Side-chain replacements in a minibinder against Luteimonas heme oxygenase

Target, heme oxygenase from Luteimonas: MEPSAPRPATGLTSQLRAATRGTHDHVDAAFPAGLDSPAVYVRYLQAILPLAQWLHRAWQPDWQALACWHAPERPQQLREDLRRLDTTPTAFELPADAISAAEWLGASYVMEGSAMGARLLARDLDRLQAAHPHVADARSFIDSQLADPRRWGRFRQVLDALPEADASDALRGARRGFGLVEHQLDAMEAPA

Starting binder: MSEEDEADRRAPKLVMGPLDRDDLPYMSPRQRREFLAALAASDEPDDEPEETPAERARRWFRGR

Folding the sequences together gives this model.
């Protein structure tokens, strides 16, 4: 029997959270009033698009044990939502290097965890579409994120079960994943 | 606007990132209720006897 693991505050999910807290705070500060206009909602969707695209491109078919976390539909959902909001995404670059499955899961932490934030934004989106009815047609990404209430809990269990030897790769992936969100926000001008 | 709606608007906007119990002190009362309900739903156990996603991933990483 292995020695008892450190308390939950030191599990890999908690370590990823601690390692990305500064970038997370910076990203949230770009939305001081939540999603209070269609332009701000566009900014939100654009900010997450590079991460979704990176996860799609970096996926390797031989990671079959992780296939339940592969969500290849997300980049197109984001692009279609943006198109319905009359927006062509700001151009972005993606990392060119091959990554390990653990780094991919660390980057996925940013994407999968955003579903919890999205649940708190649901009221903002409801208010937004009441004032701007066309927003109702541009919710395919958010609705997909909210579709399975057990997904985040299951994902946290996967992260916390990773061998210690894979933890540094997962940390790298989480930092890089949030970095893509942050860089996209920084590349866009604030809405007028 | 209700007092709860005003508190909700003044709370820090937790927009983009993963949330956990360490974020509870920064949430409005409505956000806390919604977060805790979502967290409880996310933690519901599988009813099936088969290998969980975490068990499958752990086995795969160990066997690499």

All structures and binding outcomes were computed, and none was measured.

Trial 1. Following replacement of Asp23 to Leu and Ala57 to Asn, the binder was predicted to bind less tightly. Asp23, in helix 2, had formed a salt bridge with target Arg17, and Ala57, in helix 4, had packed against target Val158. Leucine cannot pair with a charge, and asparagine may have suited the nonpolar valine poorly, but the modelled pose was too uncertain to confirm either explanation. The starting binder remained the incumbent, the best design so far.

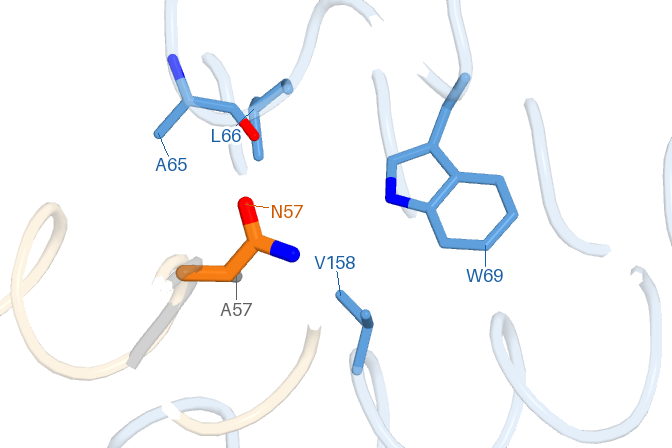
Ala57 to Asn near target Leu66 and Val158, with the old side chain gray, the new one orange and target residues blue. These views use one predicted model apiece and draw its polar contacts as dashes; the text follows the consensus of the predictions, so the two can differ.

Trial 2. With Tyr26 to Ile and Ser42 to Asn, the binder's predicted hold loosened. Position 26 made no stable target contact in either form. Ser42, in helix 3, had hydrogen-bonded to target Arg156 and the Pro149 backbone; asparagine bonded to the backbones of Pro149 and Gly153 instead. Binder Lys13, Met16 and Leu19 also lost packing, suggesting a wider shift. Neither replacement was kept.

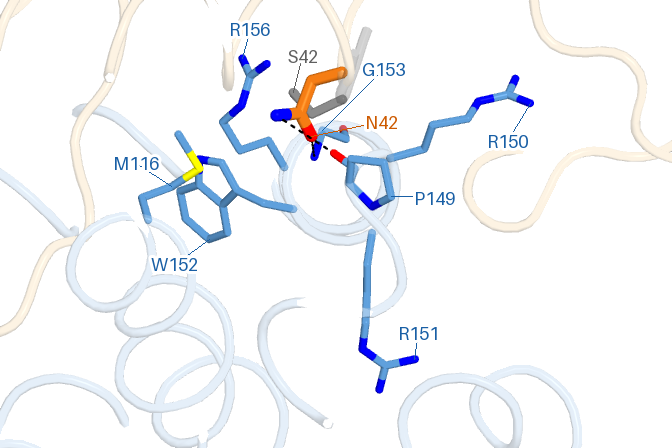
Ser42 to Asn near target Pro149, Gly153 and Arg156.

Trial 3. Introduced together, Pro18 to Tyr and Arg64 to Glu were a predicted setback for binding. Loop residue Pro18 had nestled against target Tyr109, Gly113, Trp152 and Phe178. The bulkier tyrosine reached Arg17 and Arg156 but left Gly113 and Phe178, perhaps fitting the site less well. At the binder's C-terminus, charge reversal removed a salt bridge with target Asp166. The incumbent stood.

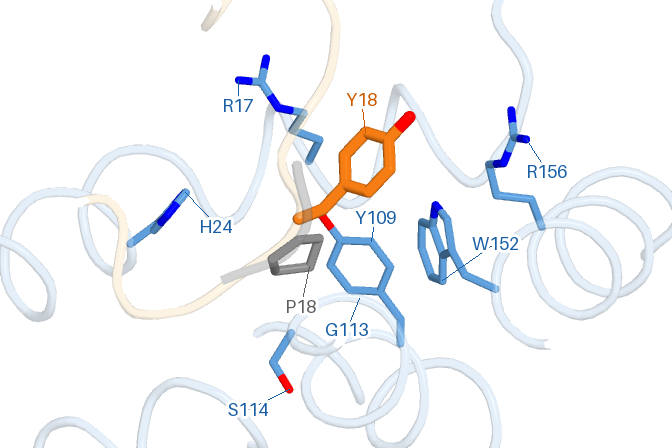
Pro18 to Tyr among target Arg17, Tyr109, Gly113 and Trp152.

Trial 4. Against the incumbent, the variant with Pro12 to Gln and Val15 to Pro won on predicted affinity. Neither residue at loop position 12 engaged the target consistently. Pro15 retained valine's packing on target Phe31 and Leu121, lost Tyr44, and packed against Asp28 instead of bonding to it through the backbone. These contacts did not explain the gain, although proline may have stiffened the loop in a useful shape. Both replacements were carried forward.

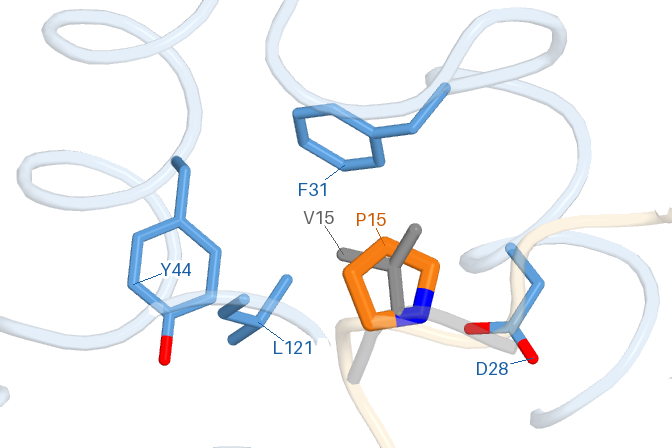
Val15 to Pro beside target Asp28, Phe31, Tyr44 and Leu121.

Trial 5. In comparison to the incumbent, the binder carrying Met16 to Ile and Glu44 to Arg showed a loss of predicted affinity. Ile16 preserved packing on target Val27, Phe31 and Tyr44, added Val181, and moved its backbone hydrogen bond from Asp28 to His24. In the loop after helix 3, Glu44 had only grazed target Arg150, and arginine put a like charge beside it. Repulsion was a plausible cause, though untested alone. The pair was discarded.

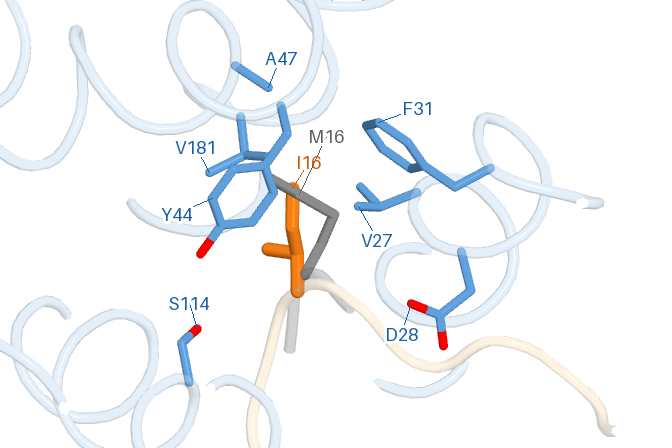
Met16 to Ile among target Val27, Phe31, Tyr44 and Val181.

Trial 6. Following Leu14 to Phe and Glu50 to Gly, tighter binding was predicted. Leu14 had brushed target Asp28, whereas the larger phenylalanine packed on Leu120, a suitably nonpolar partner. Loop position 50 had no lasting target contact before or after. Elsewhere, binder Lys13 lost a like-charge encounter with target Arg127, and binder Glu34 lost a salt bridge with Arg123. Added packing and reduced repulsion may have contributed. This variant became the incumbent.

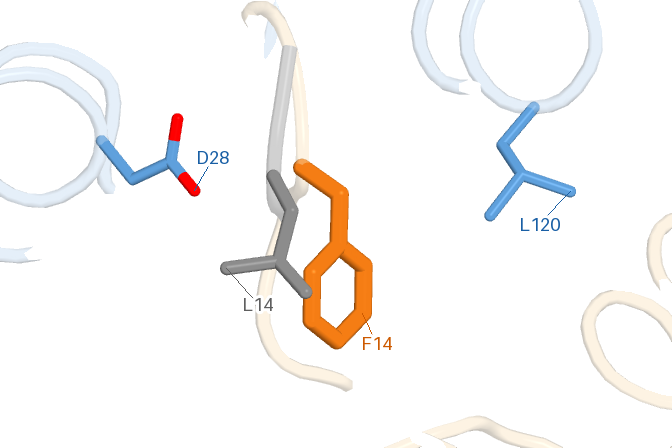
Leu14 to Phe near target Asp28 and Leu120.

Trial 7. With Gly17 to Gln and Gln31 to Leu, the modelled hold on the target weakened. Loop residue Gly17 had lain lightly against target His24, Gly113, Ser114, Gly117 and Phe178. Glutamine packed on Arg17 and His24 and bonded to the Arg17 backbone, but may have crowded the loop, since binder Lys13 and Leu19 lost packing. Position 31, in helix 3, rested on target Leu120 either way. Both replacements were dropped.

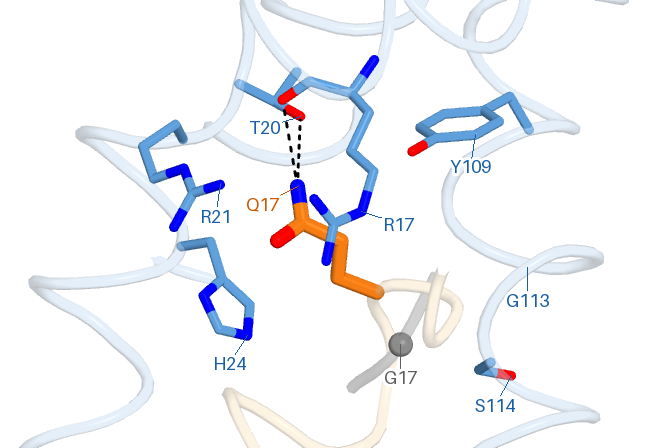
Gly17 to Gln near target Arg17, His24, Gly113 and Ser114.

Trial 8. Asp20 to Phe and Arg64 to Leu were together about neutral for predicted binding. Loop residue Asp20 gave up its salt bridge with target Arg17, while phenylalanine packed on Arg17 and Thr13. Leu64 lost the bridge to target Asp166, and binder Asp5 gained one with Arg127. The lost bridges were apparently dispensable or offset by the new contacts. The incumbent was retained.

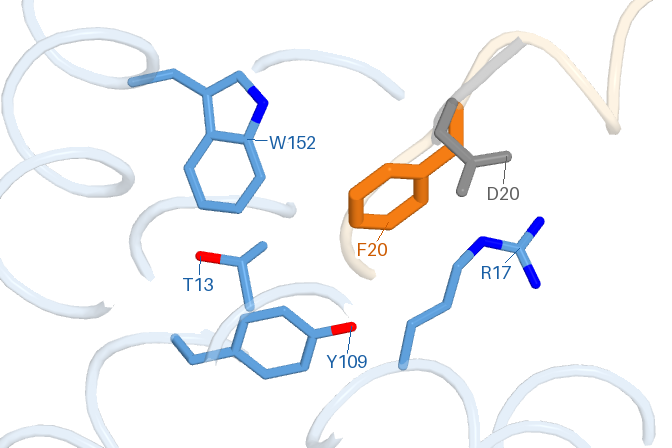
Asp20 to Phe beside target Thr13 and Arg17.

Trial 9. Against the incumbent, the variant with Asp43 to Val and Ala54 to Glu lost on computed affinity. Asp43, in helix 3, had formed a salt bridge with target Arg156, and valine offered no steady contact in exchange. Position 54, in helix 4, packed on target Gln157 as either residue. The missing charge pair seemed the likelier cause, though the effects were not separated. Neither replacement was adopted.

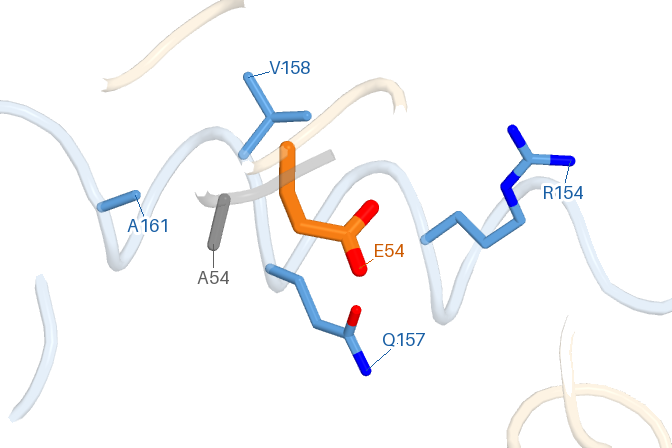
Ala54 to Glu near target Arg154, Gln157 and Val158.

Trial 10. Relative to the incumbent, the binder carrying Glu44 to Asp and Trp60 to Leu showed lower predicted affinity. Aspartate preserved the salt bridge that Glu44 made with target Arg150 in this incumbent. Trp60, in helix 4, had covered target Trp63, Ala65 and Ala101; leucine reached only Trp63 and Leu66, and neighboring binder Phe61 lost Leu66 and Asp166. The smaller side chain probably filled this nonpolar patch less well. The incumbent stayed.

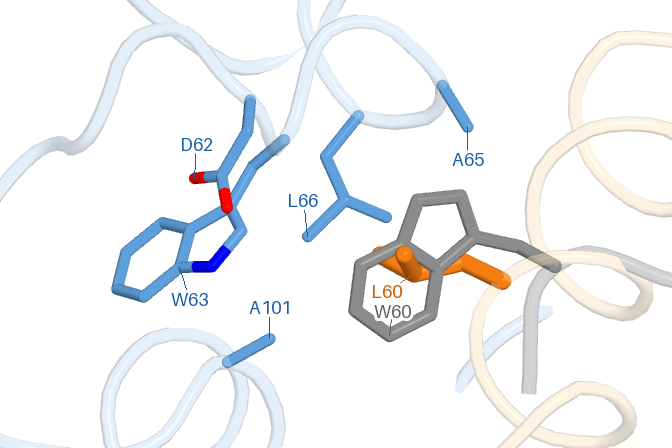
Trp60 to Leu among target Trp63, Ala65, Leu66 and Ala101.

Trial 11. Following Glu44 to Thr and Ala57 to Gly, the binder was expected to bind about as tightly as the incumbent. Threonine reduced the salt bridge with target Arg150 to a glancing contact. Glycine surrendered packing on target Val158 and only skimmed Leu66, while the binder's Met16 backbone gained a bond to target His24. Neither lost contact appeared essential, and the incumbent was unchanged.

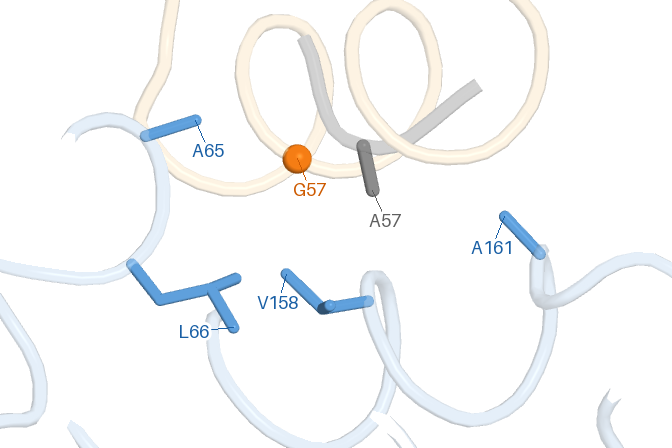
Ala57 to Gly near target Leu66 and Val158.

Trial 12. With Lys13 to Ala and Met16 to Ile, the predicted hold tightened. Lys13 had packed on target Ala33 and Gly34; Ala13 made a backbone-to-backbone hydrogen bond with Phe31. Ile16 kept target Val27 and Tyr44, traded Ile48 for Ala47 and Val181, and switched its backbone bond from Asp28 to His24. Binder Gln12 and Gly17 gained hydrogen bonds to the target's Asp28 backbone and Ser114, respectively. Better seating of the loop may have outweighed losses elsewhere, including binder Asp20's salt bridge. Ile16 had also appeared in trial 5, with another partner, so its own effect remained unresolved. Both replacements entered the incumbent.

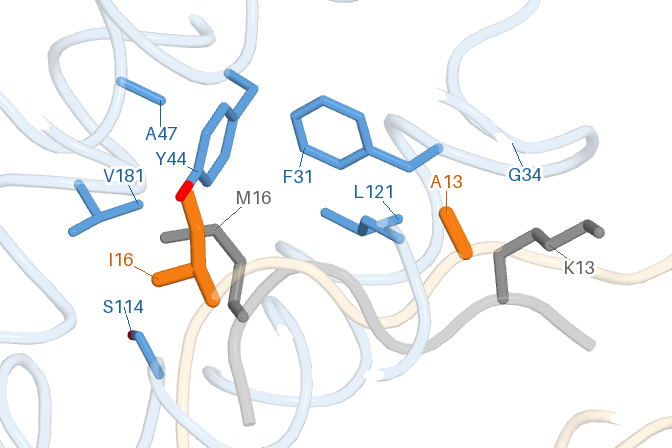
Met16 to Ile and Lys13 to Ala near target Phe31, Gly34, Tyr44 and Val181.

Trial 13. Phe14 to Tyr and Phe61 to Gln were a large setback for predicted binding. Phe14 touched target Asp28, Gly117 and Leu120 only lightly in this incumbent, and tyrosine packed on Asp28. Phe61, in helix 4, had occupied a largely hydrophobic pocket formed by target Leu66, Ala101, Ala102, Leu105, Leu162, Pro163 and Asp166. Polar glutamine contacted Cys68 instead, and binder Trp60 moved onto Cys68 and Trp69, suggesting that the helix had lost an anchor. The variant was discarded.

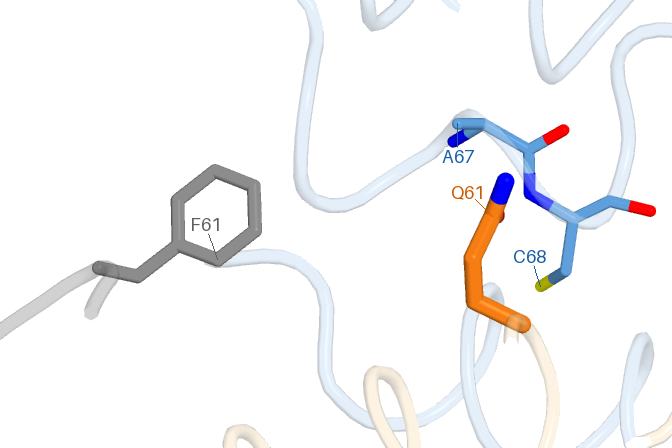
Phe61 to Gln near target Ala67 and Cys68, with the old binder laid onto the new pose.

Trial 14. Against the incumbent, the variant with Met27 to Leu and Phe61 to Glu lost heavily on predicted affinity. Loop residue Met27 had packed on target Leu120, which leucine merely grazed. Glu61 lay outside the pocket, against target Ala67 and Cys68, consistent with the cost of burying a charge. Binder Gln12 and Ala13 also lost their hydrogen bonds to the target. Neither replacement was kept.

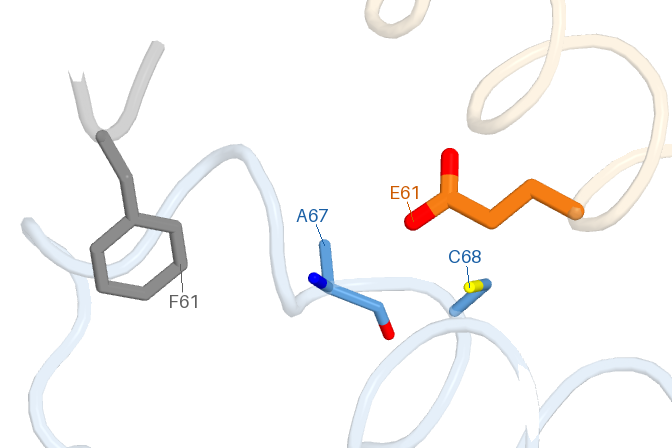
Phe61 to Glu near target Ala67 and Cys68, with the old binder laid onto the new pose.

Trial 15. In comparison to the incumbent, the binder carrying Ala13 to Arg and Phe61 to Lys showed a large loss of predicted affinity. Arg13 lost the backbone bond to target Phe31, packed on Gly34 and formed a salt bridge with Asp124, but approached the like-charged Arg127. Lys61 found no stable target contact. Every polar substitute for Phe61 had thus left the pocket and accompanied a steep decline, implicating that position, although it was never replaced alone. The incumbent stood.

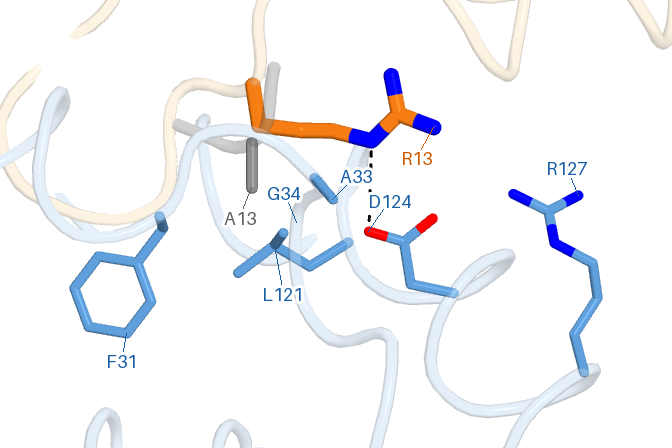
Ala13 to Arg near target Phe31, Gly34, Asp124 and Arg127.

The best design came from trial 12 and carried Pro12 to Gln, Lys13 to Ala, Leu14 to Phe, Val15 to Pro, Met16 to Ile and Glu50 to Gly. It was predicted to bind far better than the starting binder, with a confidently modelled interface.

Final binder: MSEEDEADRRAQAFPIGPLDRDDLPYMSPRQRREFLAALAASDEPDDEPGETPAERARRWFRGR

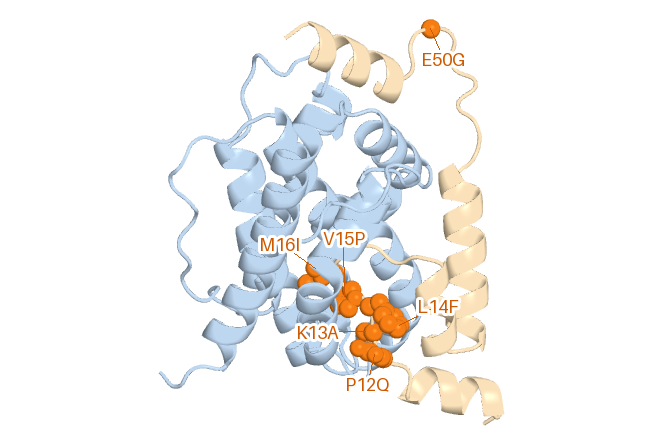
The whole final complex, with the target pale blue, the binder pale orange and side chains that differ from the start as orange spheres.

Overall, the predictions favored large aromatic side chains at binder positions 60 and 61, with Phe61 in the pocket around target Leu105 and Leu162. In the loop, they favored Ala13 bonded to the target's Phe31 backbone, nonpolar Pro15 and Ile16 against target Tyr44 and its neighbors, and compact residues at 17 and 18. Binder Leu19, Met27 and Phe35 supplied nonpolar packing around target Met116 and Leu120. Acidic residues at binder positions 23, 43 and 46 complemented target Arg17, Arg156 and the Arg150 and Arg154 pair, while Ser42 bonded to Pro149 and Arg156. Salt bridges from positions 20, 44 and 64 appeared more expendable. With the caution that all replacements came in pairs, the predictions argued against a smaller residue at 60, bulk at 17 or 18, positive charge at 44 and, most strongly, a polar or charged residue at 61.